Engineer: An arginine on a target helix lies among an aspartate, a tyrosine and another arginine from our nanobody. The target is a FAS1 domain-containing protein from Ciona intestinalis, and both chains are numbered sequentially, without an antibody scheme.

Target: MQRILDGDGDFTFFAPSNAAFERIPRHVRNRLFRKRQLLTRVIRFHLISGFSCSDKLQQRSYRHRTHLGGSVFTCPKKRGIFLGRKRKRLRAKVTESDIEASNGVIHAINNLLLPRKFKLLH

Starting nanobody: QVKLEESGGGLVQAGGSLRLSCAASGSALSLLIMGWFRQAPGKEREFVADIILLYGIAYYADSVKGRFTIYRDNYKNTVYLQMNSLKPEDTAVYYCNARRLTSPYDYWGQGTQVTVSS

Predicted starting complex, target first:
Amino acid sequence: MQRILDGDGDFTFFAPSNAAFERIPRHVRNRLFRKRQLLTRVIRFHLISGFSCSDKLQQRSYRHRTHLGGSVFTCPKKRGIFLGRKRKRLRAKVTESDIEASNGVIHAINNLLLPRKFKLLH
Amino acid sequence: QVKLEESGGGLVQAGGSLRLSCAASGSALSLLIMGWFRQAPGKEREFVADIILLYGIAYYADSVKGRFTIYRDNYKNTVYLQMNSLKPEDTAVYYCNARRLTSPYDYWGQGTQVTVSS
């Protein structure tokens, strides 16, 4: 039990599904999978601190700081919880929520969020 | 807080095979990457292979590509390195390495010796 008390703290991870990766251009996806540093940065862009279960995310819109830096936004709508890099462009939807992890919660999402710098990849 | 335990090293003739194991322990493990580095006498520690645990995507050093395979046990916090077609140049202490989802800091095992004789 001491390891839980000594851990990194709680997290929420918006995990892109395999389908989310397939929606991006094949050459971009191939570069992400070849370049570990790029994939790791993209993964951390989907990671925020603390437990943000679906009950919380359904109450209002939030701006979340990511472990890569910068922000992602979540917005509850009638059809579910949406998220994106900008408040007015919420390109991803939570498809499966509240997947339990040891020190966190995981939400599957149907689209990949790319940090601003990834436009330089093409 | 995270402890890594390697096993499976030993002495093998050139052309032979070994499988290394690395088990991670700790009650709140949120590991992002696990893999191996190696260090031969008089040389710097070098990357061998790692795997992104969530997606099963593996990365290899050029010197081992096609000969070594890293994979994960989906039911344990354990990764394996299958080393085939071993060469004397592969002789080194192999160290397990892990990095948490929430932290940039690396964790290291104590190492396991692999010796490939001609």

Analyst: That is target R36, salt-bridged to binder D50. Binder CDR2 also covers target F21 and F33, while CDR3 reaches target D8, F11, R44 and L47. These structures are modelled, so every binding effect is a prediction rather than a measurement. Each round modifies the reference, meaning the best design so far.

Engineer: Does I57→M in CDR2 favour or disfavour complex formation?

Analyst: Neither, in the prediction. Methionine keeps target F33 and adds F21 and L39, but the wider contact brings no advantage. The reference stays.

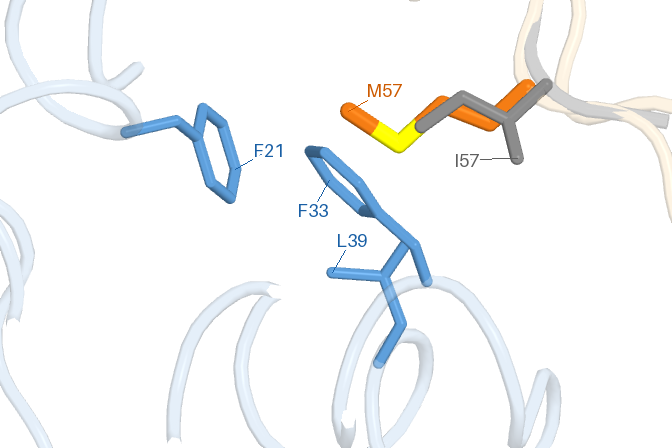
I57→M beside target F21, F33 and L39, with the old side chain gray, the new one orange and target residues blue. These views use one predicted model apiece and draw its polar contacts as dashes; only those that persist from model to model count as bonds in the text.

Engineer: Better, worse or tie for L31→G, G56→D, R99→E and P104→Y?

Analyst: Far worse, with no reliable binding pose predicted. Binder R99 sits near the like charges of target R36 and R44, and the others make little contact, so the old contacts don't explain the loss.

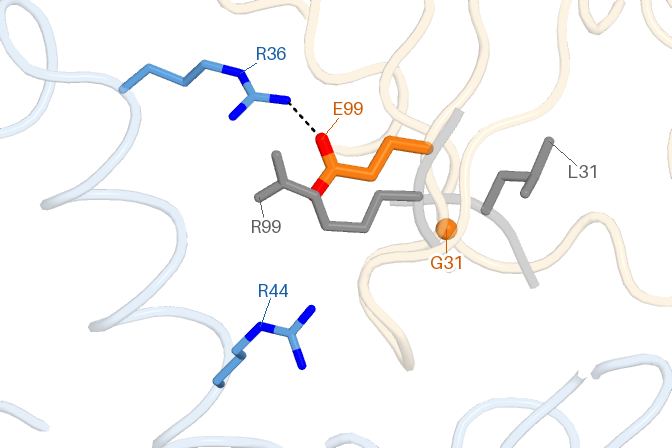
R99→E and L31→G, with target R36 and R44.

Engineer: Do D50→Y and T102→S make a weaker binder?

Analyst: Yes, predicted weaker, and the pose shifts. Tyrosine still touches target R36 but cannot form the salt bridge. Serine trades packing against target F11 and H67 for a hydrogen bond to D6. Either loss could matter.

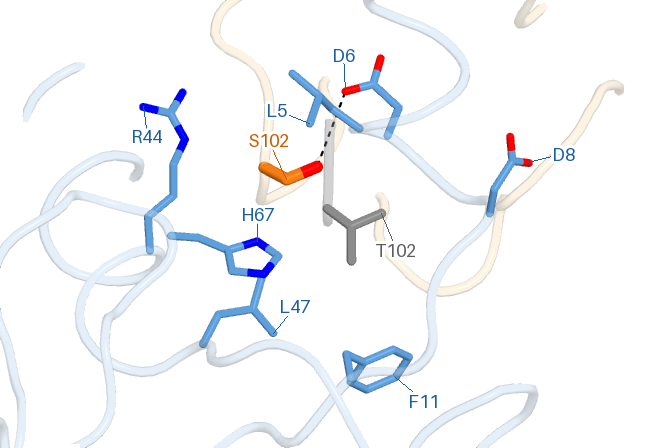
T102→S, with target D6, F11 and H67.

Engineer: What do G26→F, S27→K, R99→I and L101→E do to affinity?

Analyst: They sharply lower predicted affinity, leaving no dependable pose. Binder L101 rests on target F11 and L47, where burying a charge would plausibly be costly, though its effect isn't isolated.

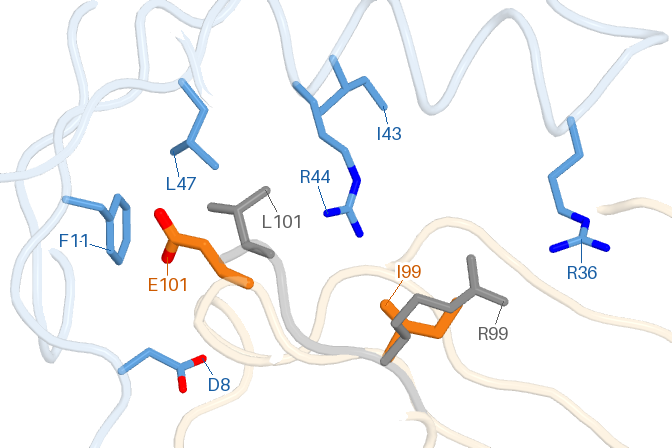
L101→E and R99→I laid onto the earlier pose, with target F11, R36, R44 and L47.

Engineer: Is a variant with M34→I, G56→N, I57→L and D106→G worth pursuing?

Analyst: No, it is predicted to bind worse. Leucine keeps target F33, and the other positions have no stable contact before or after. Binder Y59 loses target K35, but the cause is unclear.

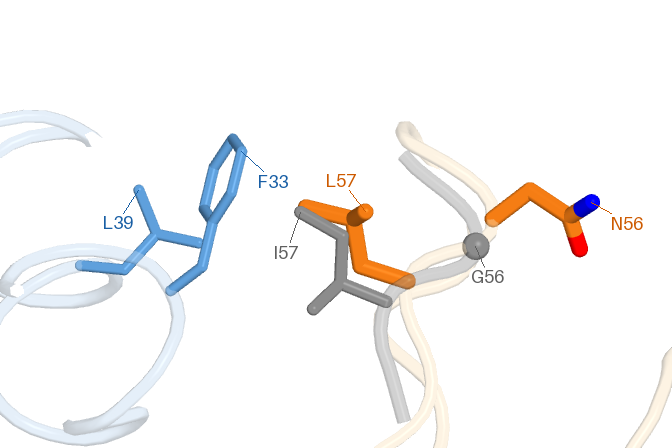
I57→L and G56→N, with target F33 and L39.

Engineer: Is complex formation favoured or disfavoured by I57→V?

Analyst: Favoured, as modelled, and this becomes the reference. Valine keeps target F33 and adds L39. Binder L31 gains target L47, binder Y55 gains target F13, and binder R100 switches its salt bridge from target D8 to D6. Methionine also reaches L39, so the benefit may come from a smaller side chain letting the loops settle.

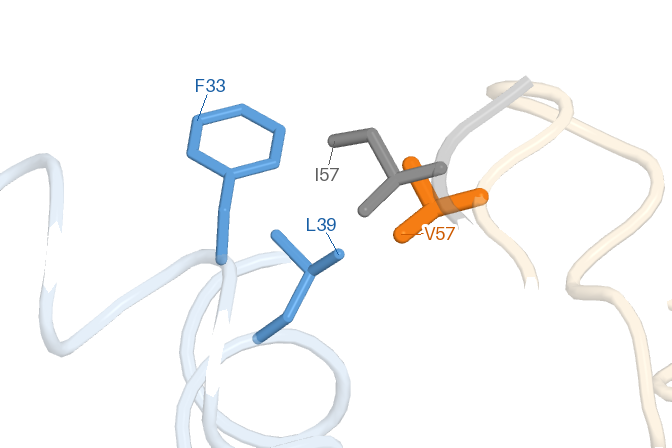
I57→V, with target F33 and L39.

Engineer: How would you tag S30→F with R99→E: better, worse or tie?

Analyst: Better in the prediction, and both carry forward. In CDR1, serine only grazes target F11, whereas phenylalanine lies against hydrophobic F11, A101 and I106. In CDR3, glutamate replaces an arginine lacking a stable partner and forms a salt bridge with target R44. Both look useful, but neither is isolated, and R99→E also appears in an earlier losing combination.

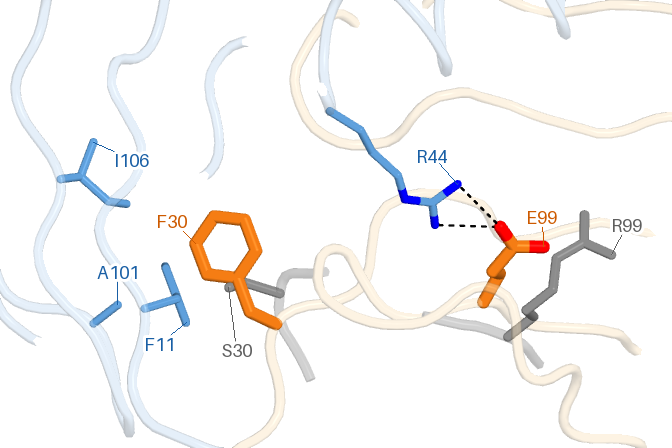
S30→F and R99→E, with target F11, R44, A101 and I106.

Engineer: Do F30→K, Y59→E, E99→Y and L101→A weaken binding?

Analyst: Yes, predicted binding is far weaker, with no trustworthy pose. Together they remove the binder's hydrophobic F30 and L101, its salt bridge to target R44, and the tyrosine that hydrogen-bonds to the backbone of target F33.

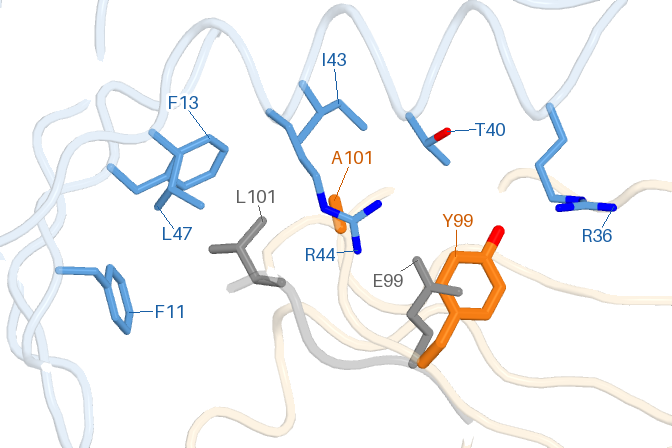
L101→A and E99→Y laid onto the earlier pose, with target F13, R44 and L47.

Engineer: What happens to affinity with L29→F, L32→N, D50→E and Y59→E?

Analyst: Computed affinity falls steeply, and the pose is uncertain. In the reference, binder L32 sits against target T40 and I43, while binder D50 and Y59 hold target R36. Polar replacements and a longer acid may disturb both patches.

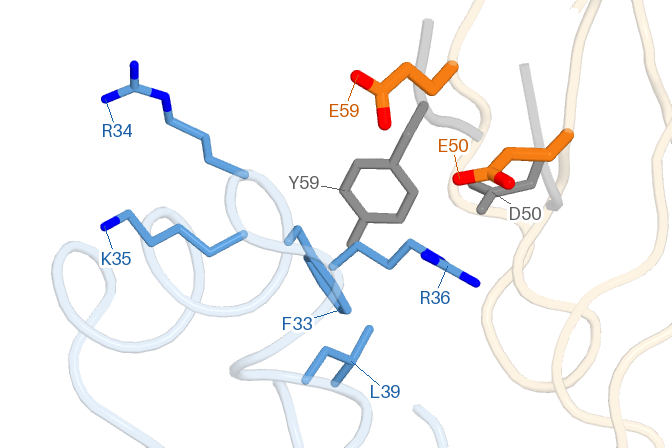
Y59→E and D50→E, with target F33, K35 and R36.

Engineer: Is L54→K with R100→K worth pursuing?

Analyst: Not for binding, which is predicted to be about unchanged. Binder K54 still touches target F13, and K100 preserves the salt bridge to target D8 and the backbone hydrogen bond to R44. Neither is kept.

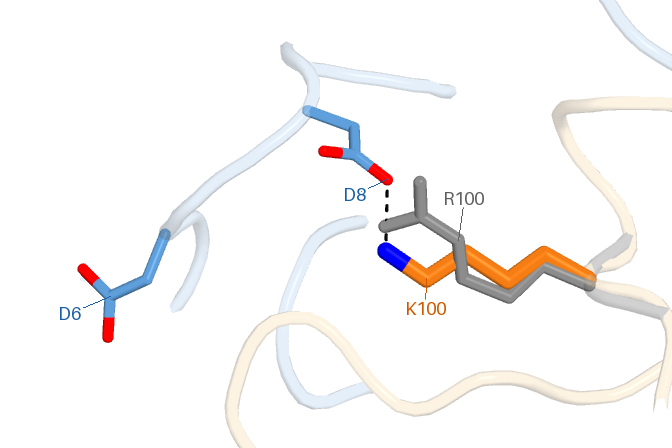
R100→K, with target D6 and D8.

Engineer: Do A28→T and Y59→R favour or disfavour the complex?

Analyst: They strongly disfavour it in the model. Position 28 has little contact to lose. Arginine moves the hydrogen bond from the backbone of target F33 to that of R34 and puts positive charge beside R36, while binder D50, Y55 and V57 lose packing. Repulsion is a plausible contributor.

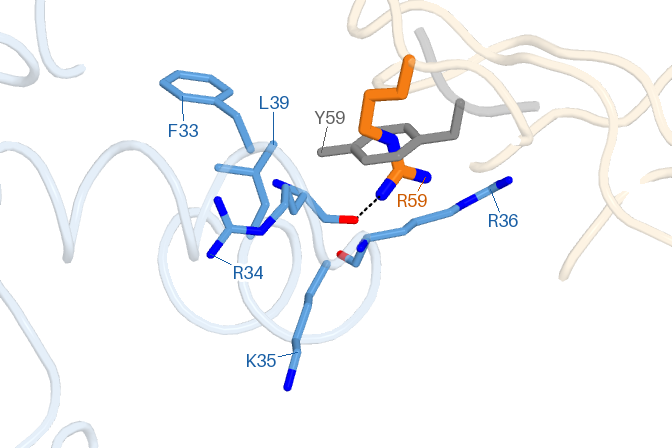
Y59→R, with target F33, R34 and R36.

Engineer: Better, worse or tie for L54→K alone?

Analyst: A predicted tie, so leucine stays. Packing against target F13 dwindles to a brush with F13 and A15, suggesting that this reference depends little on that contact.

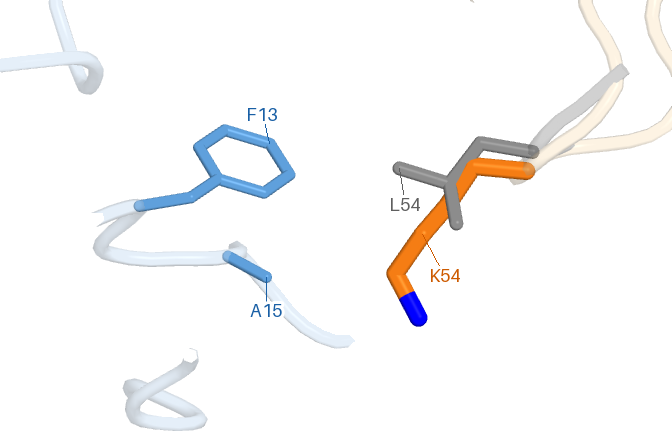
L54→K, with target F13 and A15.

Engineer: Does Y55→W make the nanobody a weaker binder?

Analyst: Yes, it is expected to be weaker. Tryptophan keeps target F21 and I43 and adds packing with P16, F33 and L39, but loses tyrosine's hydrogen bond to the P16 backbone. Extra bulk or that lost bond may outweigh the added contact.

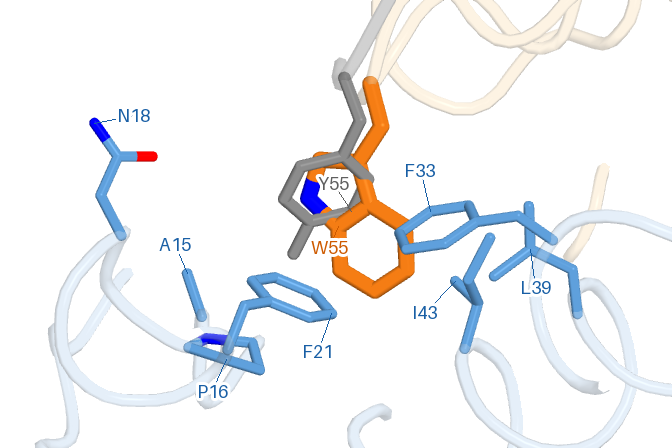
Y55→W, with target P16, F21, F33, L39 and I43.

Engineer: How do Y59→F, E99→Y, R100→Y and L101→Q affect affinity?

Analyst: They greatly lower it in the prediction, and no convincing pose emerges. The binder gives up the hydroxyl that bonds to target F33, the charges paired with target R44 and D8, and the leucine against target F13 and L47. Their shares cannot be separated.

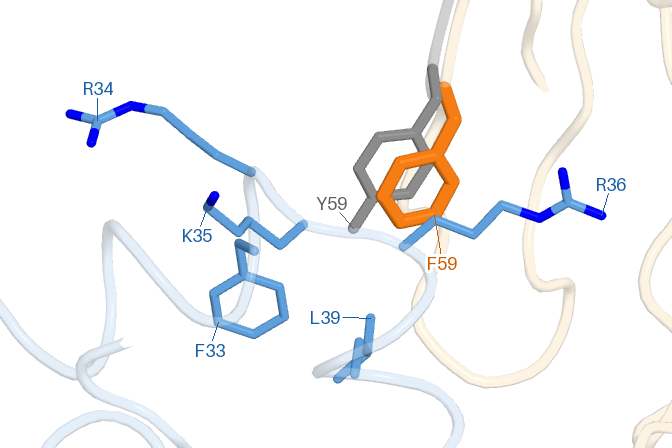
Y59→F, with target F33, K35 and R36.

Engineer: Is the combination of L29→A, L32→T, E99→D and L101→Q worth pursuing?

Analyst: No, modelled binding is far worse, without a reliable pose. Binder L32 and L101 turn polar where they meet hydrophobic target I43 and L47, and the shorter aspartate may reach target R44 less easily.

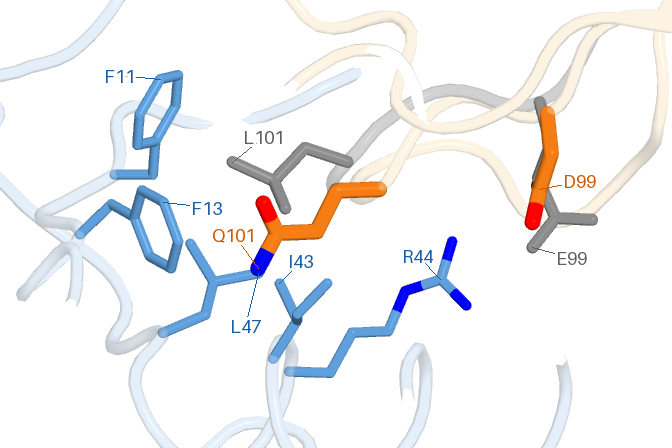
L101→Q and E99→D laid onto the earlier pose, with target F13, I43, R44 and L47.

Engineer: Is the complex favoured or disfavoured by I33→G, Y55→T, R100→K and D106→K?

Analyst: Favoured, by prediction, and all four enter the reference. The contacts don't readily explain it. Glycine loses target T40, threonine keeps only target F21, K100 keeps its polar partners, and K106 approaches the like charge of target R36. However, binder L54 now reaches target F21, and binder S103 gains a backbone hydrogen bond to R44, so smaller side chains may allow a better fit.

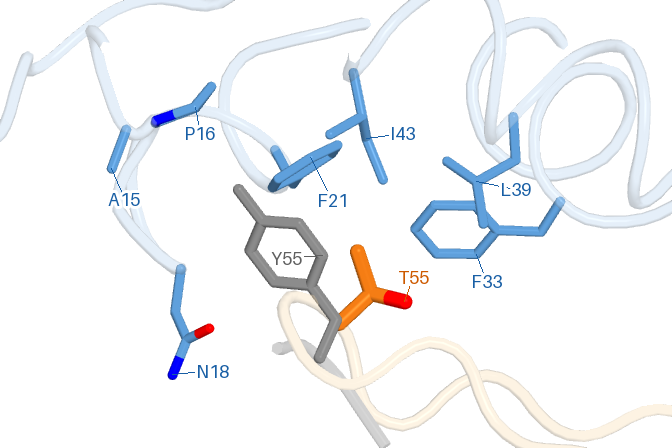
Y55→T, with target P16, F21 and I43.

Engineer: Which tag fits L54→R: better, worse or tie?

Analyst: Far worse, as computed. Leucine now lies against target F21 and I43, and arginine exchanges both for F13. Lysine is tolerated in the earlier reference, so this position may have become more important in its new setting, though the two charged residues also differ in shape.

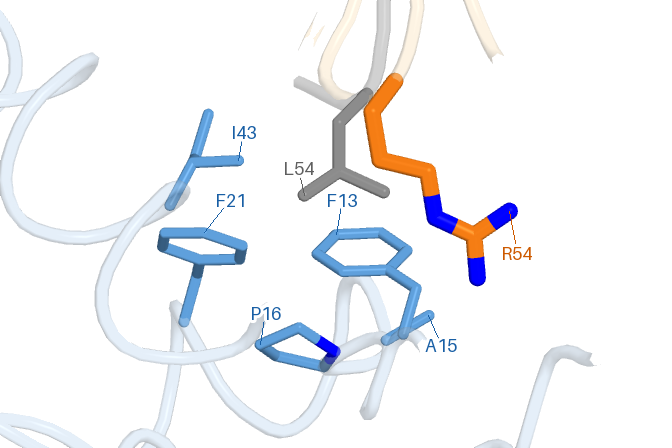
L54→R, with target F13, F21 and I43.

Engineer: Does L54→R together with K100→R weaken binding?

Analyst: Yes, predicted binding is weaker than the reference's. Binder R54 again leaves target F21 and I43 for F13. Restoring R100 appears to soften the loss, but its unchanged contacts with target D8 and R44 don't show why.

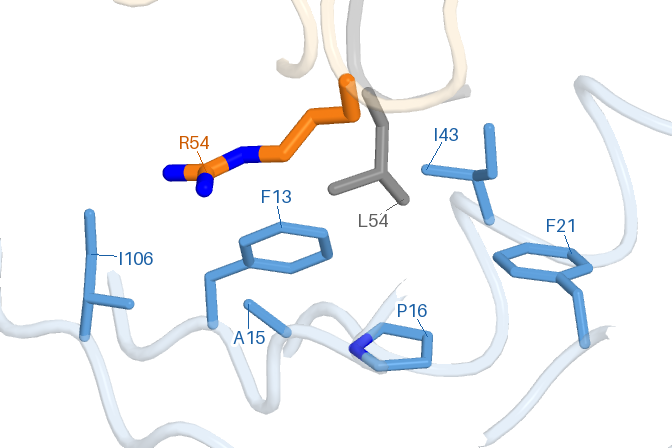
L54→R, with target F13, F21, I43 and I106.

Engineer: Which design is best overall?

Analyst: The one carrying S30→F, I33→G, Y55→T, I57→V, R99→E, R100→K and D106→K. It is predicted to bind far better than the start, with a confidently modelled interface.

Final nanobody: QVKLEESGGGLVQAGGSLRLSCAASGSALFLLGMGWFRQAPGKEREFVADIILLTGVAYYADSVKGRFTIYRDNYKNTVYLQMNSLKPEDTAVYYCNAEKLTSPYKYWGQGTQVTVSS

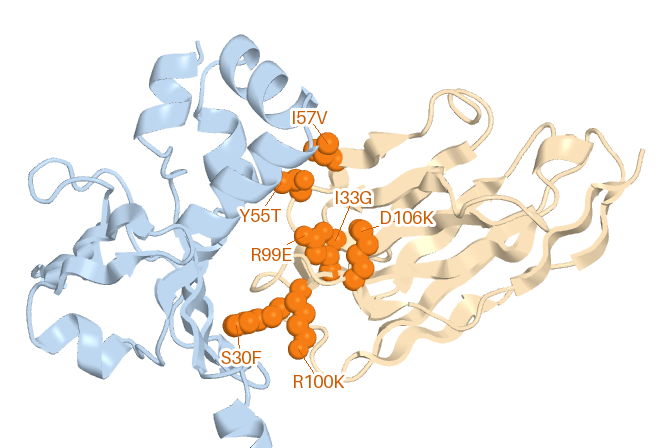
The final complex, with the target pale blue, the binder pale orange and side chains that differ from the start as orange spheres.

Engineer: What does this target want from a binder?

Analyst: The predictions favour hydrophobic side chains on its nonpolar patches: binder F30 on target F11, A101 and I106, binder L32 and L54 around target I43 and F21, and binder L101 on target F13 and L47. They also favour complementary charges, with binder D50 and E99 facing target R36 and R44, and lysine or arginine at 100 facing target D8. Binder Y59 adds a hydrogen bond to the target backbone. Much of that support comes from grouped substitutions, so individual contributions remain uncertain.

At binder 55 and 57, the best prediction uses compact threonine and valine, while tryptophan and methionine touch more without helping. The predictions argue against polar replacements for L32 and L101, charged residues at 59, and arginine at 54 once the leucine there meets target F21 and I43.